The starting design was a 70-residue minibinder that laid a short strand and two helices against a nucleotidyltransferase-like protein from Sphingobacteriaceae. Its structures and binding effects, like all that follow, were computed, not measured.

Target sequence: MNTLTHLPQKKQEQLAEIVDIICNIADPAMVILFGSHTSDKWVEDEYEERGATYSYISDYDILVVLPEGDREKENEIASKIENKTLKYKNDVSPIVHSFNYVNKGTRNGTVLLS

Starting binder: SSFNIHIFYPIGKLANMSPEEQIAGFKNLLRRLEEDLAEEESPAKRAMLRRIIDFIKEQLREVEEYKAAQ

The two are predicted to dock like this:
Amino acid sequence: MNTLTHLPQKKQEQLAEIVDIICNIADPAMVILFGSHTSDKWVEDEYEERGATYSYISDYDILVVLPEGDREKENEIASKIENKTLKYKNDVSPIVHSFNYVNKGTRNGTVLLS
Amino acid sequence: SSFNIHIFYPIGKLANMSPEEQIAGFKNLLRRLEEDLAEEESPAKRAMLRRIIDFIKEQLREVEEYKAAQ
């Protein structure tokens, strides 16, 4: 398991803030960072092409595992996380899954739309 | 491309679950991640999903070994 001590202190603090936001929204069983920021391969750079300036900034790729949920709850939580993290320069890209996944559409014989 | 995984929240809620419940949960999580991988077209995102899946398989194996040793 890697540590994040290779990241600048401001990024470590930013990730701690993002995790706190996620925990307040989702009350998760696991929060896992993956992708470029777990290594030295993350990028924050600008380049010019055909007279335009472009920025390339790596996302924070995060898996959020709920103790229990269904597709509707997972989608709702992902949307809330995205909305609460819009202030960050790096996009927060949550994948939300559930440890105990419950499909409400088949529970009680009532037709429910998924 | 090579990347690693960092866990911010190890598992207080999982530690209160029995090994049997943890195994079932990890298997369900793997099923959902494999469905994501099957539908993902971006090579970079597919590589990320594969690494996550490998990590969760390792966690599953660890719980299975713990259960077998009891």

The binder's strand paired with the target's backbone at Val31, placing Phe8 in a hydrophobic patch around target Leu4 and Val19. The following loop and first helix covered the target's Met30, His97 and Phe99, while the second helix rested near its Phe34. Each variant was compared with its parent, the best design up to then.

## Positions 8, 9 and 56

The first variant put leucine in place of Phe8, tryptophan in place of Tyr9 and leucine in place of Ile56. Phe8 had touched target Leu4, Leu15, Val19, Val31 and Leu33; Tyr9 had met Cys23, Met30 and Val31; Ile56 had grazed Ile32. Together, the mutations probably left the binder holding on less tightly.

Leu8 no longer reached target Leu15, and Trp9 exchanged Met30 for Val19. Looser packing along the strand was a possible cause, though no mutation was isolated.

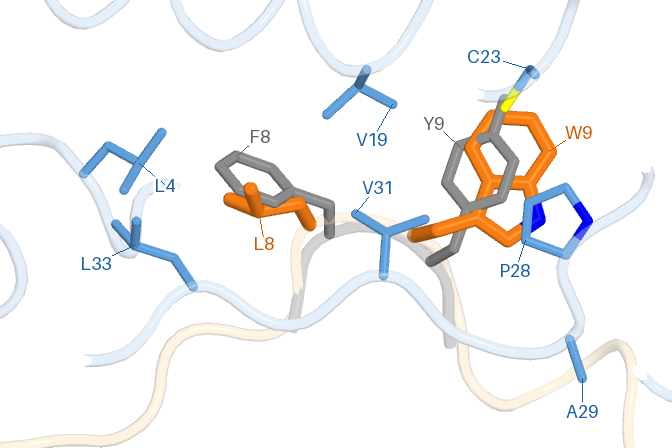
Tryptophan for Tyr9 and leucine for Phe8 near target Leu4, Val19, Cys23 and Val31, with old side chains gray, new ones orange and target residues blue. Only one of the repeated predictions is pictured each time, with dashes for its possible hydrogen bonds; the text follows the consensus of the predictions, so the two can differ.

## Positions 25, 29 and 55

Next came leucine in place of Gly25, valine in place of Leu29 and leucine in place of Phe55. Gly25 had brushed target Phe99, Leu29 had pressed against Val65 and His97, and Phe55 had covered Ile32. The computed verdict was strongly detrimental.

No reliable binding pose emerged. Crowding at position 25 or shorter reach at the other sites could have been responsible.

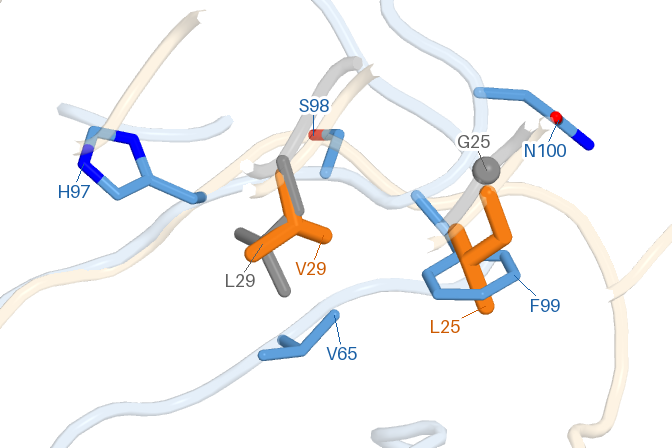
Valine for Leu29 and leucine for Gly25, laid onto the parent's pose near target Val65, His97 and Phe99.

## Positions 14, 21 and 25

This variant had isoleucine in place of both Leu14 and Glu21, and tyrosine in place of Gly25. Leu14 had nestled against target Ala29, Met30 and Phe99, while the other two had only skimmed Phe99. With these mutations, the modelled complex weakened greatly.

Again the binder could not be placed with confidence. Both variants that enlarged Gly25 had lost their pose, hinting at little room beside target Phe99, although other mutations accompanied each.

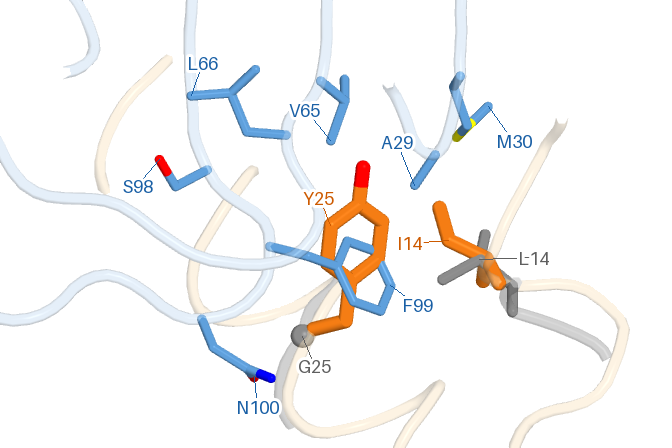
Isoleucine for Leu14 and tyrosine for Gly25, laid onto the parent's pose near target Ala29, Met30 and Phe99.

## Position 49

Isoleucine went in place of Leu49, a second-helix residue just within reach of target Ile95. The resulting binder was predicted to be comparable to its parent, which was retained.

Ile49 made no lasting target contact, suggesting that the original touch had contributed little.

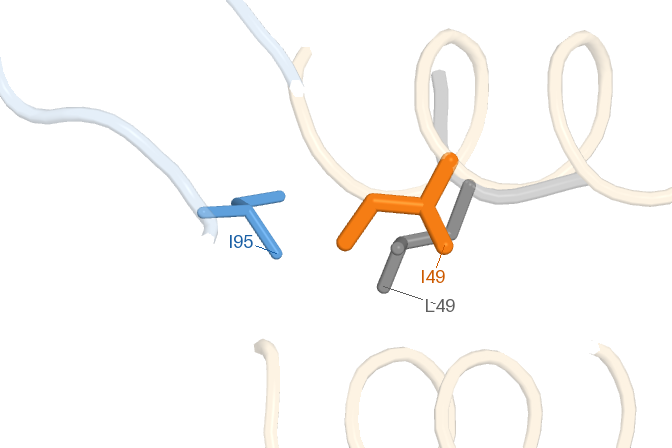
Isoleucine for Leu49 near target Ile95.

## Positions 6, 14 and 21

Asparagine in place of His6 came with tyrosine in place of Leu14 and proline in place of Glu21. His6 had touched target Leu4 and hydrogen-bonded to the backbone at Asn2 and Leu33; Leu14 and Glu21 had flanked Phe99. Against the parent, this was predicted to be a poorer binder.

The pose shifted. Asn6 kept only the backbone bond to target Leu33, Tyr14 merely grazed Ala29, and binder Pro21 and Met17 settled on target Tyr101. Losing the hydrophobic cover over the target's Phe99 may have been costly.

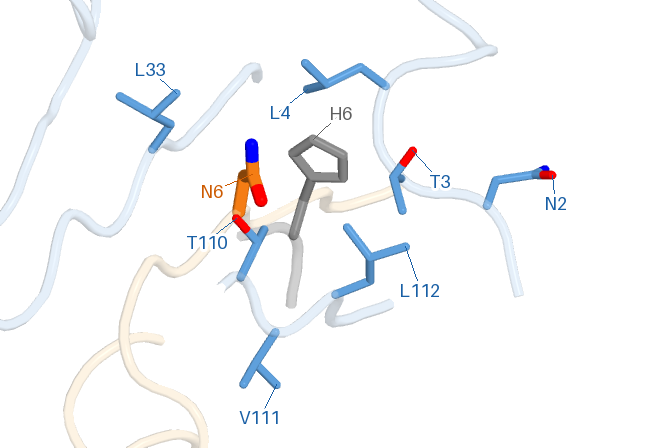
Asparagine for His6 near target Asn2, Thr3, Leu4 and Leu33.

## Positions 28 and 66

Here histidine was examined in place of Asn28, with alanine in place of Tyr66. Asn28 had hydrogen-bonded to the target's backbone at Ser98 and Phe99; Tyr66 had no regular partner on the target. Predicted binding was essentially unaffected, and the parent stayed.

His28 leaned on target Tyr101, which binder Arg32 released. The new packing may have offset the lost hydrogen bonds.

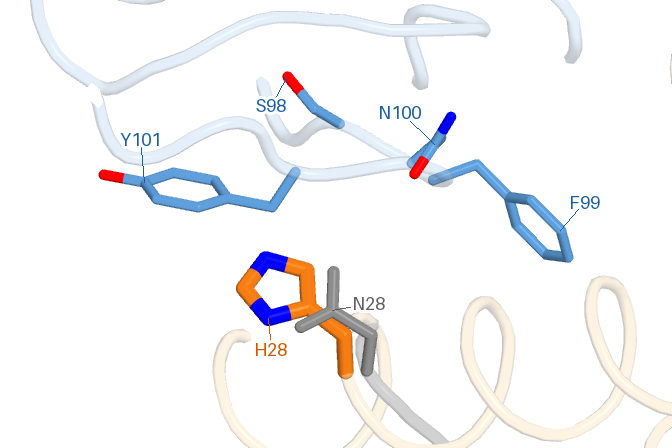
Histidine for Asn28 near target Ser98, Phe99 and Tyr101.

## Position 14

Isoleucine in place of Leu14, the loop residue against target Ala29, Met30 and Phe99, was now tried alone. It probably left the binder gripping more tightly, and the variant became the parent.

Ile14 kept the same partners, while binder Ile5 picked up target Phe34. Isoleucine branches closer to the backbone and may have fitted more snugly, though the contacts did not establish this. The earlier collapse of a variant containing Ile14 thus pointed to its companion mutations.

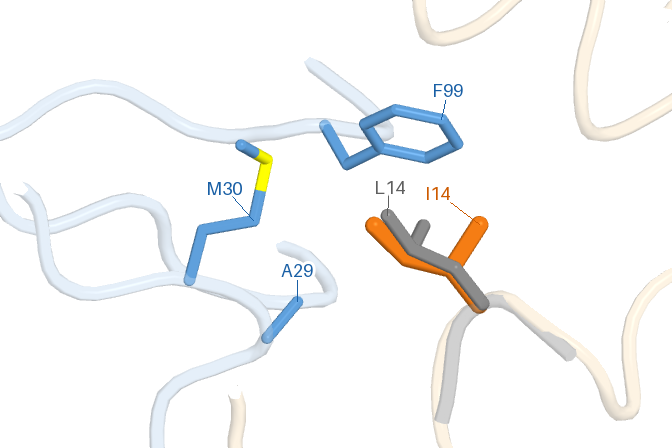
Isoleucine for Leu14 beside target Ala29, Met30 and Phe99.

## Positions 3 and 9

Leucine went in place of Phe3 and proline in place of Tyr9. In the new parent, Phe3 had rested on target Gly35 and Ser36, and Tyr9 on Met30. The computed verdict was inconsequential, so neither mutation was kept.

Neither new residue held a consistent target contact, implying that both aromatic rings had been dispensable in this pose.

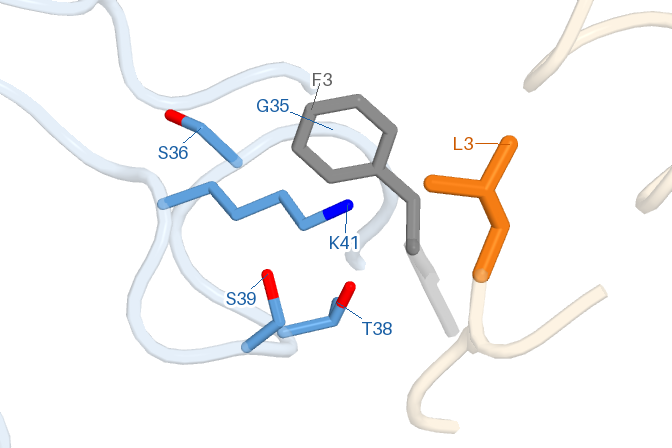
Leucine for Phe3 near target Gly35, Ser36 and Thr38.

## Position 10

Leucine was put in place of Pro10, a strand residue lying against target Ala29. Owing to this mutation, the predicted complex weakened sharply.

Leu10 scarcely reached Ala29, and binder Asn4 and Ile5 let go of target Asn2 and Phe34. Proline restricts the backbone, so its ring may have helped hold this stretch in position.

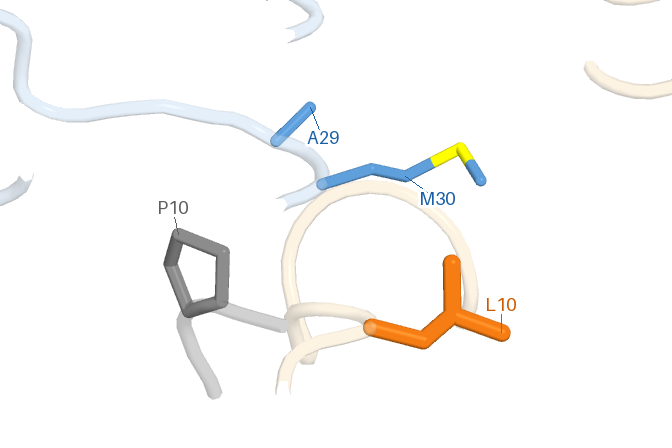
Leucine for Pro10 near target Ala29 and Met30, with the parent laid onto the new pose.

## Position 29

Lysine went in place of Leu29, which had sat against target Val65 and His97. This binder was predicted to be far weaker than its parent.

It found no dependable pose. Burying a charge on a largely nonpolar surface is expensive, which likely explained the loss.

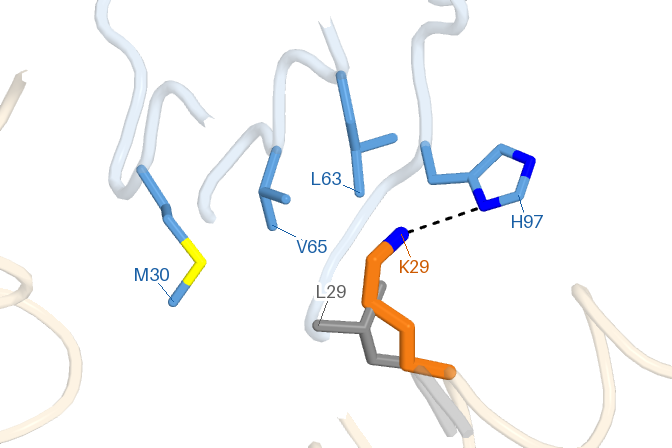
Lysine for Leu29 near target Met30, Leu63, Val65 and His97.

## Position 10 again

The next mutation was isoleucine in place of Pro10, the neighbor of target Ala29. Against the parent, it was expected to make a poorer binder.

Like leucine, Ile10 only brushed Ala29, and the same contacts with target Asn2 and Phe34 disappeared. Hydrophobicity alone apparently could not replace proline's shape in this arrangement.

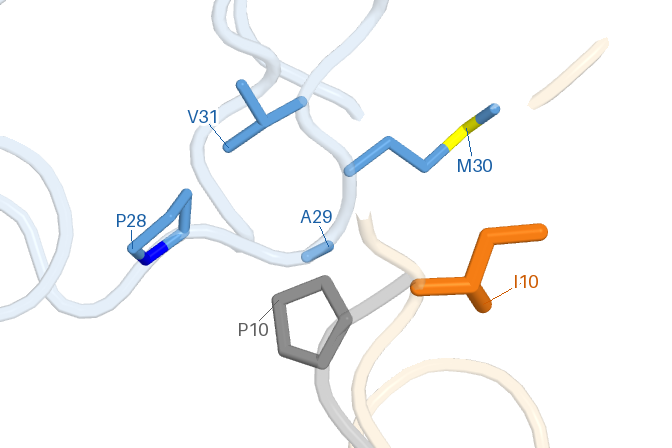
Isoleucine for Pro10 near target Pro28, Ala29 and Met30.

## Position 14 again

Phenylalanine was examined in place of Ile14, which had contacted target Ala29, Met30 and Phe99. Modelled binding was greatly diminished.

Phe14 kept Met30 and Phe99 but lost Ala29. Binder Lys13 also came off Ala29, and binder Asn28 lost its hydrogen bond to target Ser98. The ring seemed too bulky to fit without disturbing its neighbors.

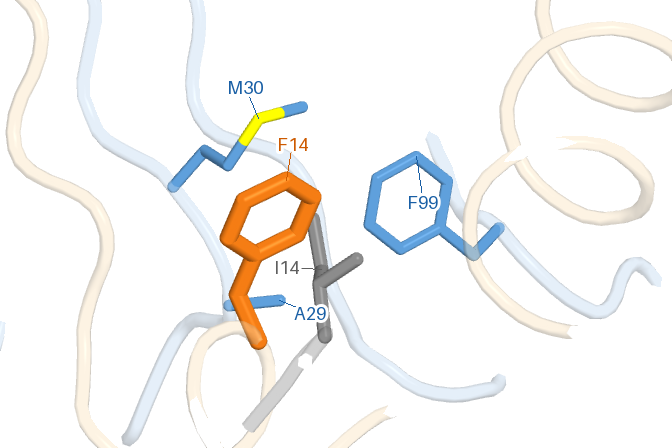
Phenylalanine for Ile14 beside target Ala29, Met30 and Phe99.

## Positions 10, 21 and 36

This variant put lysine in place of Pro10, alanine in place of Glu21 and glutamine in place of Asp36. Pro10 had touched target Ala29, Glu21 had skimmed Phe99, and Asp36 had hydrogen-bonded to His97. The combination probably loosened binding.

Gln36 preserved that bond and added packing on target Ile95, but Lys10 only grazed Asp27 and Ala29. Given the single mutations at position 10, losing proline was the likeliest cause.

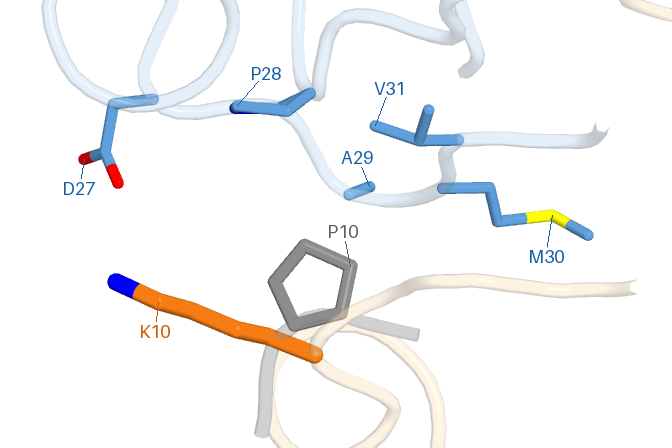
Lysine for Pro10 near target Asp27, Pro28 and Ala29.

## Positions 9 and 52

Proline in place of Tyr9 was paired with leucine in place of Ile52. Tyr9 had touched target Met30, and Ile52 had touched Phe34. The computed verdict was beneficial, and both mutations passed into the new parent.

Pro9 had no stable target contact, whereas Leu52 kept Phe34 and reached Leu63, which binder Leu33 now met too. Fuller hydrophobic packing plausibly helped, though Leu52 was never tried alone.

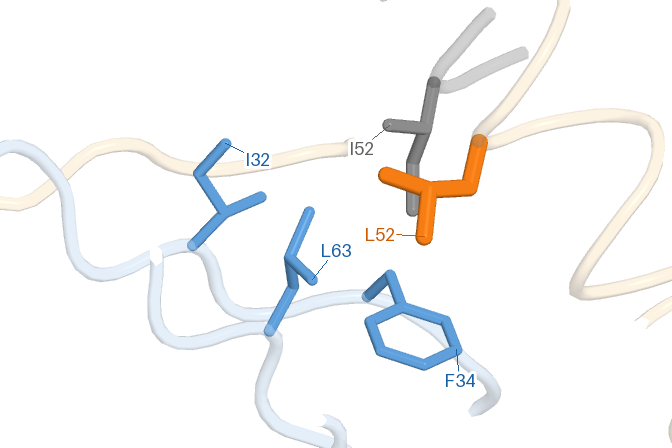
Leucine for Ile52 near target Ile32, Phe34 and Leu63.

## Positions 6, 14 and 32

Leucine went in place of His6, phenylalanine in place of Ile14 and tyrosine in place of Arg32. His6 had engaged target Thr3, Leu4, Leu33 and Thr38, and Ile14 its usual partners. Arg32 had lain on target His97 and Tyr101, forming a salt bridge with Glu74 close to the like-charged Arg71. With these mutations, the modelled complex weakened.

Leu6 lost the hydrogen bond to target Thr3, and Tyr32 kept the packing but not the salt bridge. Phe14 retained Ala29 this time, but its earlier result still made it a suspect.

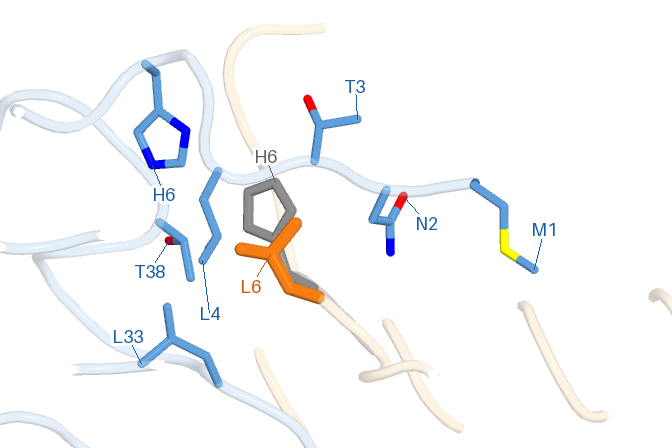
Leucine for His6 near target Asn2, Thr3, Leu4 and Leu33.

## Positions 10, 11 and 12

This variant had leucine in place of Pro10, tyrosine in place of Ile11 and threonine in place of Gly12. In this parent, only Ile11 among them had steadily touched the target, at Pro28. The binder was predicted to be stronger than its parent, and all three mutations were kept.

The strand slid along by two residues. Leu10 entered the patch of target Leu4, Val19, Val31 and Leu33 that Phe8 had originally occupied. Tyr11 lay against Cys23, Pro28 and Val31, and both new residues hydrogen-bonded to Val31's backbone. Thr12 just brushed target Ala29 and Met30. Leu10 had been harmful alone in an earlier parent, so its new neighbors probably enabled this different pairing.

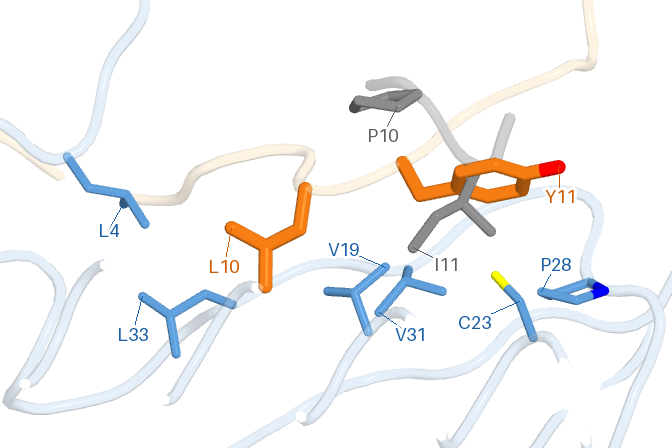
Tyrosine for Ile11 and leucine for Pro10 near target Leu4, Val19, Cys23 and Val31, with the parent laid onto the new pose.

## The final design

That last variant was the best overall, predicted to bind far better than the start and with a confidently modelled interface. It carried Pro9, Leu10, Tyr11, Thr12, Ile14 and Leu52.

Final binder: SSFNIHIFPLYTKIANMSPEEQIAGFKNLLRRLEEDLAEEESPAKRAMLRRLIDFIKEQLREVEEYKAAQ

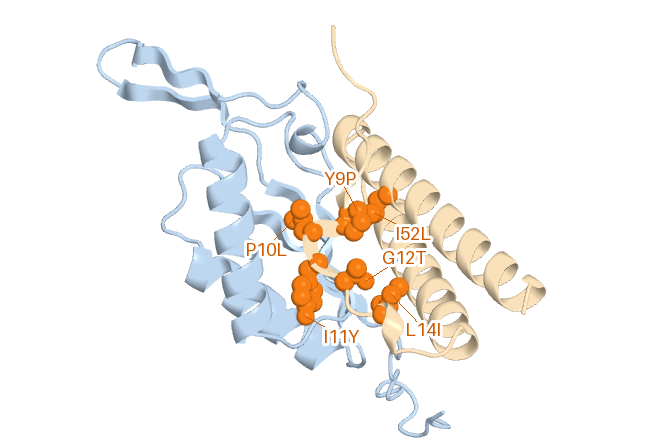
The whole final complex, with the target pale blue, the binder pale orange and side chains that differ from the start as orange spheres.

The predictions favored a strand paired with the target's backbone at Ala29, Val31 and Leu33. In the final arrangement, binder Phe8 covered the target's N-terminal loop, hydrophobic Leu10 filled the patch near target Val19, and aromatic Tyr11 lay by target Cys23. Replacing Pro10 was unfavorable unless the strand shifted.

Elsewhere, they favored a branched aliphatic residue at binder position 14, preferably isoleucine, and leucines at 29 and 52 against the target's Val65, Leu63 and Phe34. Binder Lys13, Arg32 and Asp36 supplied polar partners for target Asp27, Glu74 and His97, though none was tested alone. The predictions argued against an aromatic ring at binder position 14, lysine at 29 and, more tentatively, a bulky replacement for Gly25.